Editing a nanobody against an AbiEii/AbiGii family protein

The target is a nucleotidyl transferase of the AbiEii/AbiGii toxin family, or possibly one domain of it, from an Actinomycetes bacterium. The site is mostly helical and mixes nonpolar side chains with charged ones. The binder is a nanobody of 118 residues. All structures, and all judgments of whether an edit strengthens, weakens or preserves binding, are computed rather than measured.

Target sequence: MARQRTQPRFDPYGTLAALERERVTYIVIGAFARVIHGADEITRGIDLTPSTREENLRRLDLALEAINANRPDGREPSLQTTDFDAERVVEVSSDFGEVKIVPYPEGTRGYDDLRRAVTREPIGHGLRPSIASPGDLARMLSALGRERDIPKLLAMRRLIELDRGWTIER

Starting nanobody: EVQLQASGGGLVQPGGSLRLSCAASGIILSDALVSWYRQAPGKQREVVATILNNGSTHYQDSVEGRFTISRDMAKNTVYLQMNSLKPEDTAVYFCNALVIGRSIGSYWGQGTQVTVSS

Co-folded model of the target and the binder:
Amino acid sequence: MARQRTQPRFDPYGTLAALERERVTYIVIGAFARVIHGADEITRGIDLTPSTREENLRRLDLALEAINANRPDGREPSLQTTDFDAERVVEVSSDFGEVKIVPYPEGTRGYDDLRRAVTREPIGHGLRPSIASPGDLARMLSALGRERDIPKLLAMRRLIELDRGWTIER
Amino acid sequence: EVQLQASGGGLVQPGGSLRLSCAASGIILSDALVSWYRQAPGKQREVVATILNNGSTHYQDSVEGRFTISRDMAKNTVYLQMNSLKPEDTAVYFCNALVIGRSIGSYWGQGTQVTVSS
Repeated sequence: MARQRTQPRFDPYGTLAALERERVTYIVIGAFARVIHGADEITRGIDLTPSTREENLRRLDLALEAINANRPDGREPSLQTTDFDAERVVEVSSDFGEVKIVPYPEGTRGYDDLRRAVTREPIGHGLRPSIASPGDLARMLSALGRERDIPKLLAMRRLIELDRGWTIER
Repeated sequence: EVQLQASGGGLVQPGGSLRLSCAASGIILSDALVSWYRQAPGKQREVVATILNNGSTHYQDSVEGRFTISRDMAKNTVYLQMNSLKPEDTAVYFCNALVIGRSIGSYWGQGTQVTVSS
């Protein structure tokens, strides 16, 4: 009987390190971004909004190759040739967990919209990725219009208050 | 300048009903996630009911089936209809509007007292 071995679990450091190594321009969104801002959620993947410039998509494809990321059918991601109007979310599985590429999250105009309010957050391991603001994360959740997301939106209310009023009187 | 005005609280017997109103100026409530919160003496403020800008609703388990959140877009007002009231519903009730969009913010109304007592 094989001994229980630790299955690879979600390791955001591996994914983000590969993106930084290839100098990909991206913004972390979704549940992982909310957790970085202090939300109490469990996530098994990273959602990203990349710049859709041709060169950046090339760099992103290289980073995804480096972490052995594949689509559900086993194909390479091939983001350079993906029609994002037809495939709004590209989901891949990698050595470090799931990655969702979402160039145009609901309620946004994509990278150029979100970048106006990003913050660079230290998450350890020398990494400081660009994270969507609490307000923009709430905007994306709200645009989905799902009742099941209401508790997440209520949790974001506090984070939005902290972001707007995080000036502690001395 | 954003203002939320909560009203409609009062003293009522168990089993009775009240309707709370949260009227807004300076924001459009149909662009907001609007919640009613309550805070009983010595307890933390808790969310009771929420309505999304698309009309979807969510309720705390203890009030589901008894409370109904609704809105009147023409009056820029959100309501909380409270039926089958229990002593445990006694609290100060607050409305909150979370504006989501280009102008992002959280706004609180002043509280209105609800007392359920025989």

Numbering runs sequentially along each chain and follows no antibody scheme. Each variant is made from the template, meaning the best design so far, and compared with it.

After S35H, is the nanobody predicted to attach to the target better than before?

Result: No, it is predicted to attach far less well. Binder S35, in CDR1, only grazes target L154, and with histidine there the nanobody cannot be placed reliably. The ring may need more room than this position offers. The starting design remains the template.

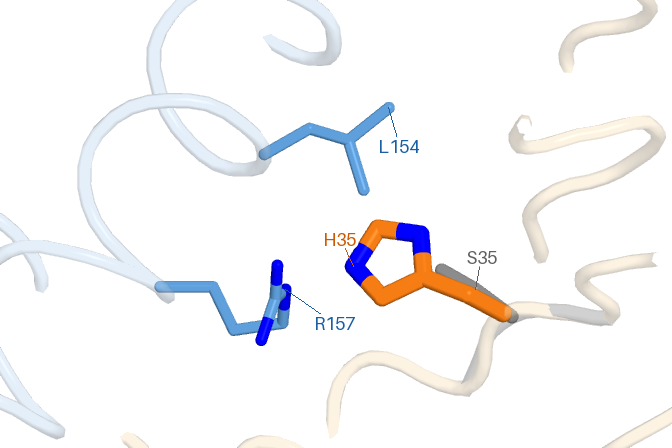
S35H laid onto the template's pose near target L154 and R157, with the old side chain gray, the new one orange and target residues blue. These views use one predicted model apiece and draw its polar contacts as dashes; the text follows the consensus of the predictions, so the two can differ.

Is G105T harmful or helpful to the modelled complex?

Result: Harmful, so glycine stays. This CDR3 position trades a faint contact with target R164 for one with target W166, while binder I104 gains packing against target A138. These contacts do not explain the loss, though a branched side chain may suit the loop's shape poorly.

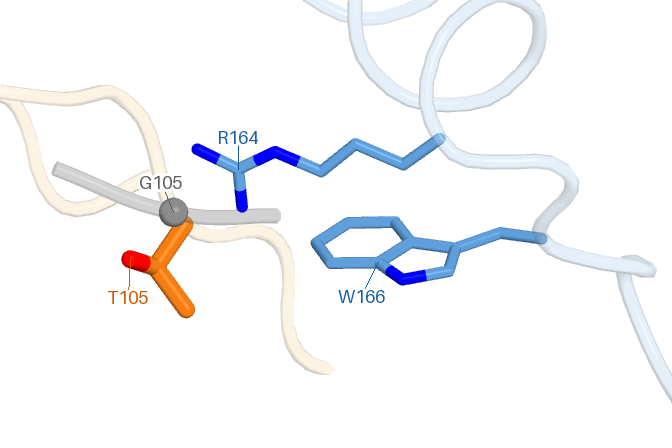
G105T with target R164 and W166.

Is H58L/S106Y expected to give the target a stronger partner than the template?

Result: No, a far weaker one is expected, and both edits are dropped. In the template, H58 of CDR2 rests against target I150 and P151, and S106 of CDR3 hydrogen-bonds to target E161. The variant yields no dependable arrangement of the two proteins, and either edit could be responsible.

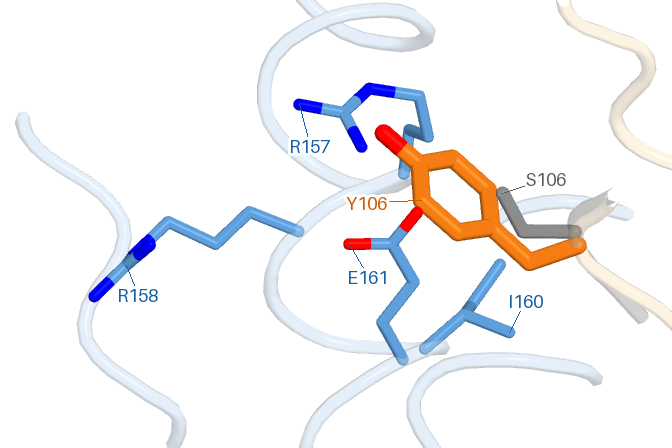
S106Y laid onto the template's pose near target R157, R158, I160 and E161.

Does the modelled nanobody attach better after L33R/L98Y?

Result: No, it is predicted to attach far less well. Binder L33, in CDR1, lies against target L153, and binder L98, in CDR3, against target R157. With both replaced, no convincing complex forms. Charge at a nonpolar contact and a bulky ring are both plausible causes, which this pair cannot separate. The leucines stay.

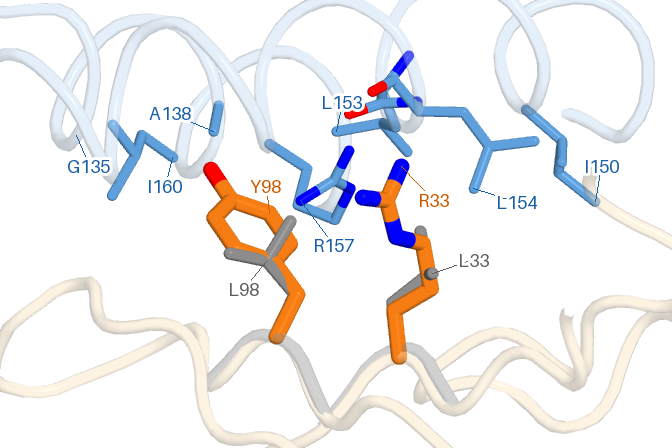
L33R/L98Y laid onto the template's pose, with target residues including L153, L154 and R157.

Does S56T harm or help the predicted complex?

Result: It helps, and T56 enters the template. Serine at this CDR2 position packs against target E147. Threonine keeps that contact and adds a hydrogen bond to the backbone of target G145, while binder H58 also comes to rest on E147. The extra methyl group may hold the hydroxyl facing this target loop.

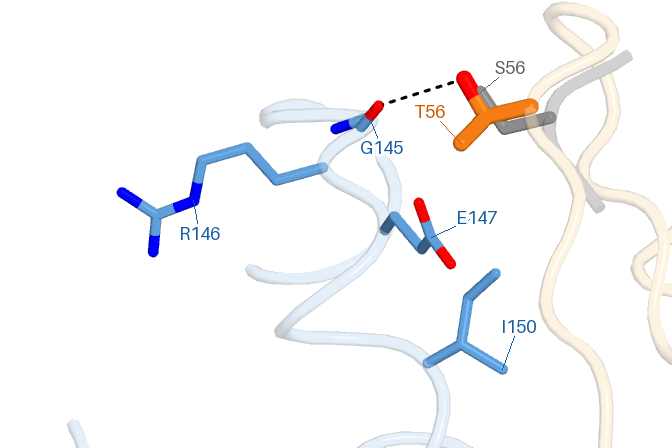
S56T with target G145, R146, E147 and I150.

Does T57K/S106L give the target a stronger predicted partner?

Result: No, a weaker one is predicted, and neither edit is kept. Binder position 57, in CDR2, only brushes target E147 and I150 with either side chain. Binder L106 packs against target R157 and E161 but lacks serine's hydrogen bond to E161, and binder W108 loses its packing on R157. That casts suspicion on S106L, although this variant alone cannot assign the loss.

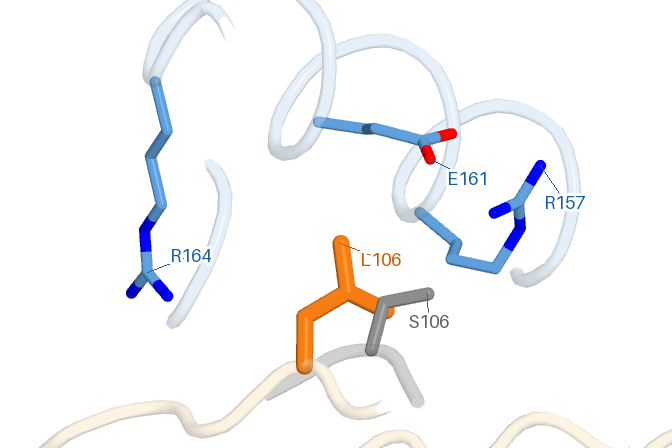
S106L with target R157, E161 and R164.

After T57K alone, is the nanobody expected to attach better?

Result: No, the expected attachment is about as before, so T57 stays. Lysine, like threonine, hardly reaches target E147 and I150, and it forms no salt bridge. Its neutrality suggests that S106L causes the previous loss, perhaps by putting a nonpolar group where the target's carboxylate had a hydroxyl partner.

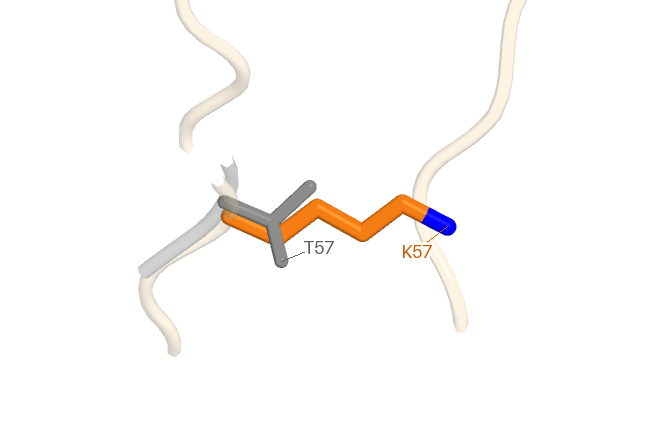
T57K, with no target residue close enough to be drawn.

Is N96D harmful or helpful to the computed complex?

Result: Harmful, so N96 stays. This CDR3 asparagine lightly touches target R157 and E161. Aspartate packs against R157 and forms a salt bridge with it, and binder Y37 gains packing there too. However, the new negative charge sits close to E161, binder W108 loses its hydrogen bond to that glutamate, and binder H58 loses its packing on target E147. Repulsion and lost contacts probably outweigh the salt bridge.

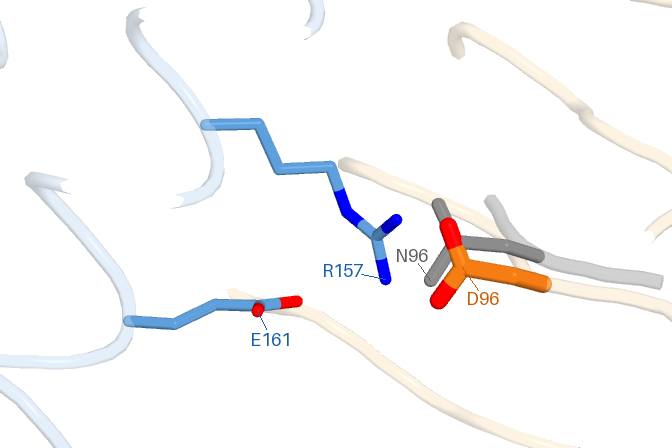
N96D with target R157 and E161.

Is T56L predicted to make the nanobody a stronger partner?

Result: No, an equivalent one is predicted, and the template keeps T56. Leucine gives up the hydrogen bond to target G145 and lies against target R146 as well as E147. Elsewhere, binder L98 gains contact with target I160 and binder H58 stops packing on E147. The added packing may make up for the missing bond.

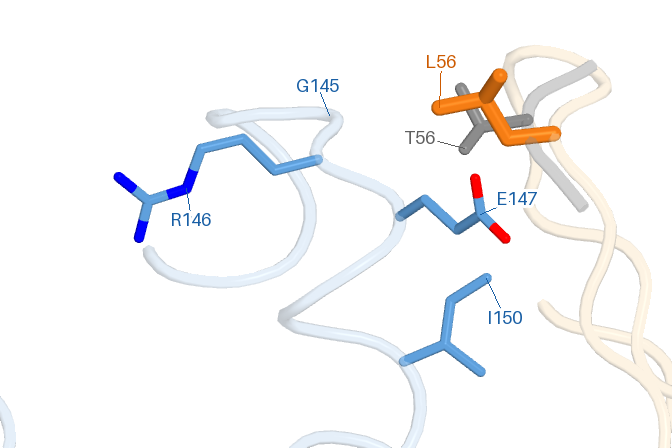
T56L with target G145, R146, E147 and I150.

With T57V, does the modelled nanobody attach better than before?

Result: No, the modelled attachment is much the same, and T57 remains. Valine replaces threonine's hydroxyl with a methyl group and keeps the same glancing contacts with target E147 and I150. Since lysine is also neutral here, this side chain seems to contribute little to the interface.

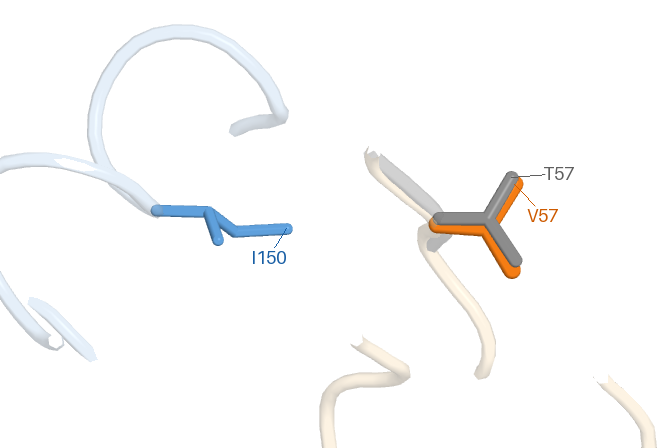
T57V with target I150.

Is H58R harmful or helpful to the predicted complex?

Result: Neither; it is roughly neutral and is not kept. In the current template, H58 hydrogen-bonds to target E147 and packs against both it and target I150. Arginine covers those residues, reaches target P151 and forms a salt bridge with E147. Exchanging one polar interaction for another may bring little, especially when a long, flexible side chain must be held still.

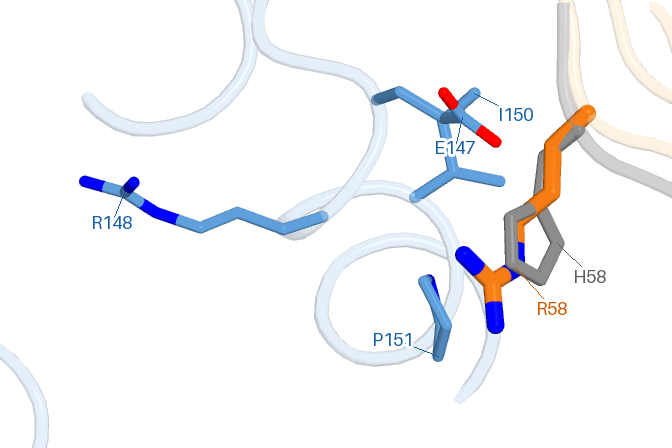
H58R with target E147, R148, I150 and P151.

Should we expect L33K to give the target a stronger partner?

Result: No, a far weaker one is predicted, so L33 stays. The leucine's contact with target L153 disappears, and the nanobody sits differently, with its K33 forming a salt bridge to target E121. The likely reading is that the original nonpolar contact cannot accommodate a charge. The new salt bridge belongs to another arrangement and adds nothing to the original interface.

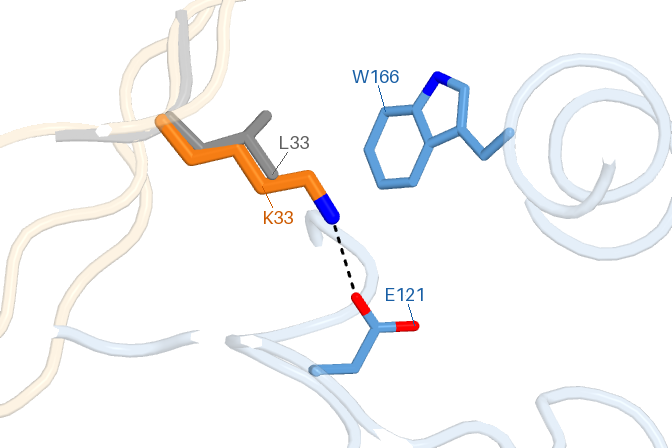
L33K near target E121 and W166, with the template laid onto the variant's pose.

After L98E, is the nanobody predicted to attach better?

Result: No, its predicted attachment is far poorer, and L98 stays. Leucine packs against target R157, but glutamate leaves the nanobody without a reliable placement, despite offering the opposite charge. The cost of burying a carboxylate, or repulsion from nearby target E161, may be the reason.

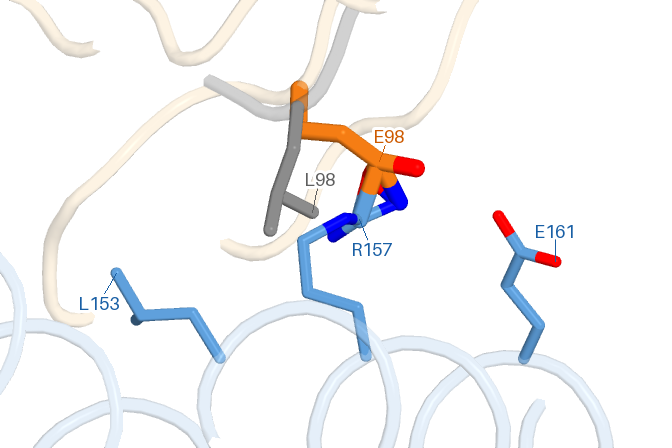
L98E with target L153, R157 and E161.

Does I104L harm or help the modelled complex?

Result: It helps, and L104 joins T56 in the template. Isoleucine at this CDR3 position contacts target G135 and I160, and its backbone hydrogen-bonds to target R164. Leucine loses that bond but keeps the packing and extends it to target P134 and A138. Branching farther from the backbone appears to fit this helical patch better.

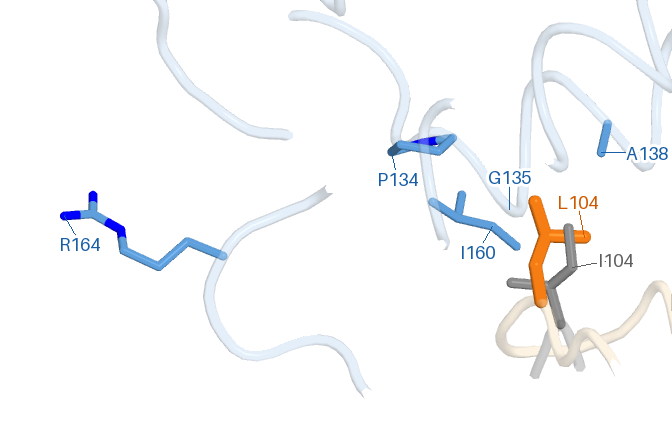
I104L with target P134, G135, A138, I160 and R164.

Does H58K give the target a stronger computed partner than the template?

Result: No, the two are computed to be equivalent, and H58 remains. Both side chains lie against target E147, I150 and P151. Histidine, arginine and lysine all fare alike, which suggests that covering this surface matters more than carrying a full positive charge.

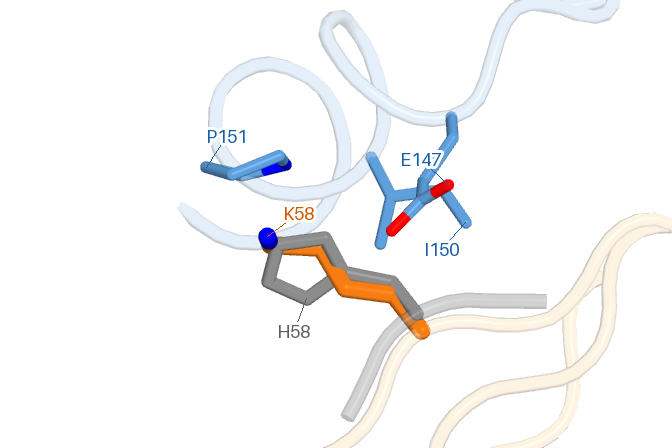
H58K with target E147, I150 and P151.

After S103D/G105A, is the nanobody expected to attach better?

Result: Yes, better attachment is expected, and both CDR3 edits enter the template. Binder position 103 makes no consistent target contact before or after. Binder position 105 goes from skimming target I160 and W166 to skimming I160 and R164. Between them, the backbone of binder L104 gains a hydrogen bond to target R164. A shift in loop shape is plausible, but neither edit can take the credit from this variant alone.

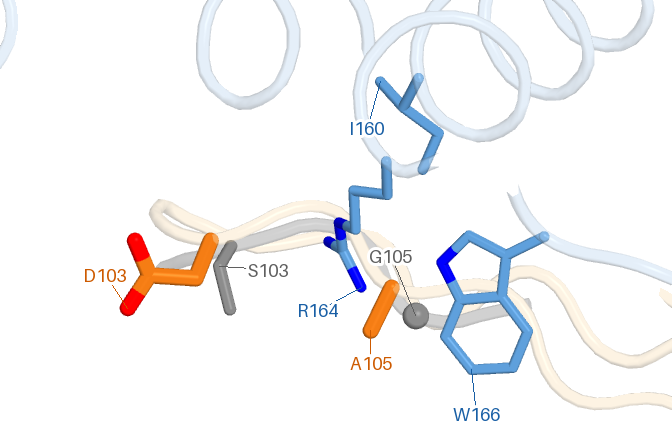
S103D/G105A with target I160, R164 and W166.

Is A105G, with binder D103 left in place, harmful or helpful to the predicted complex?

Result: Harmful, so A105 stays. Glycine retains a light touch on target I160 but loses the one on target R164, and binder L104 loses its backbone hydrogen bond to R164. Alanine therefore matters in this setting, probably by steadying the loop without the branched bulk of the threonine tried earlier. Whether D103 adds anything remains open.

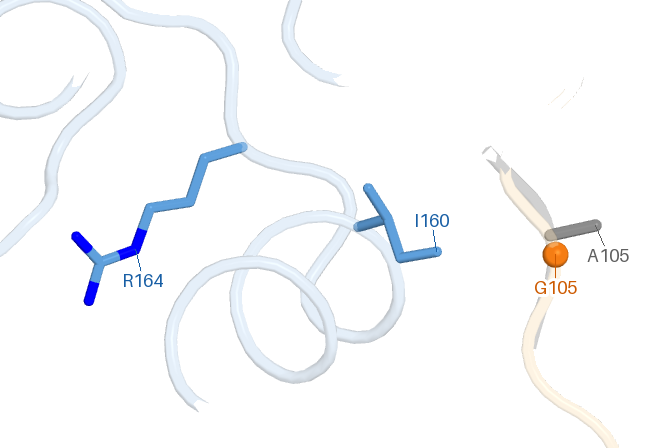
A105G with target I160 and R164.

The best design overall carries S56T/S103D/I104L/G105A. It is predicted to bind far better than the starting nanobody, and its interface is modelled with confidence.

Final nanobody: EVQLQASGGGLVQPGGSLRLSCAASGIILSDALVSWYRQAPGKQREVVATILNNGTTHYQDSVEGRFTISRDMAKNTVYLQMNSLKPEDTAVYFCNALVIGRDLASYWGQGTQVTVSS

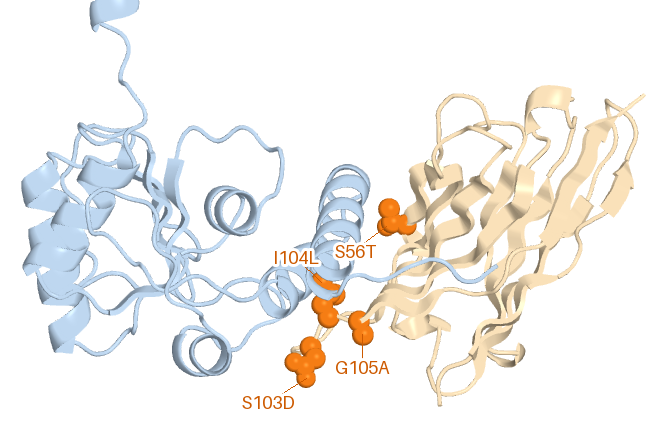
The whole final complex, with the target pale blue, the binder pale orange and the side chains that differ from the start as orange spheres.

For this target, the predictions favor a binder with a nonpolar center. Binder L33 meets target L153 and binder L98 meets target R157, and both do best as leucine among the residues tried. Binder V47 on target L154, T50 on target I150, and I100 on target A138, R139 and S142 extend the packing, though they are untested. At binder position 104, leucine is preferred to isoleucine, and in the final model it lies against target P134, A138, M156 and I160. Alanine at binder position 105 appears to support the leucine's backbone bond to target R164.

Around that center, the predictions favor uncharged hydrogen-bonding groups: binder Y37 for target R157, binder S106 and W108 for target E161, and binder N54 and T56 for the backbone of target G145. Of these, only positions 56 and 106 are probed, and leucine does as well as threonine at 56. Binder R102, also untested, forms salt bridges with target D113 and D136 while lying near the like charges of target R116 and R139. There is latitude at binder position 57, which accepts threonine, lysine or valine, and at 58, which accepts histidine, arginine or lysine.

The predictions argue against charge at binder positions 33 and 98, a ring such as histidine at 35, and glycine or threonine at 105. They also disfavor aspartate at binder position 96, close to target E161, and probably large replacements for binder S106.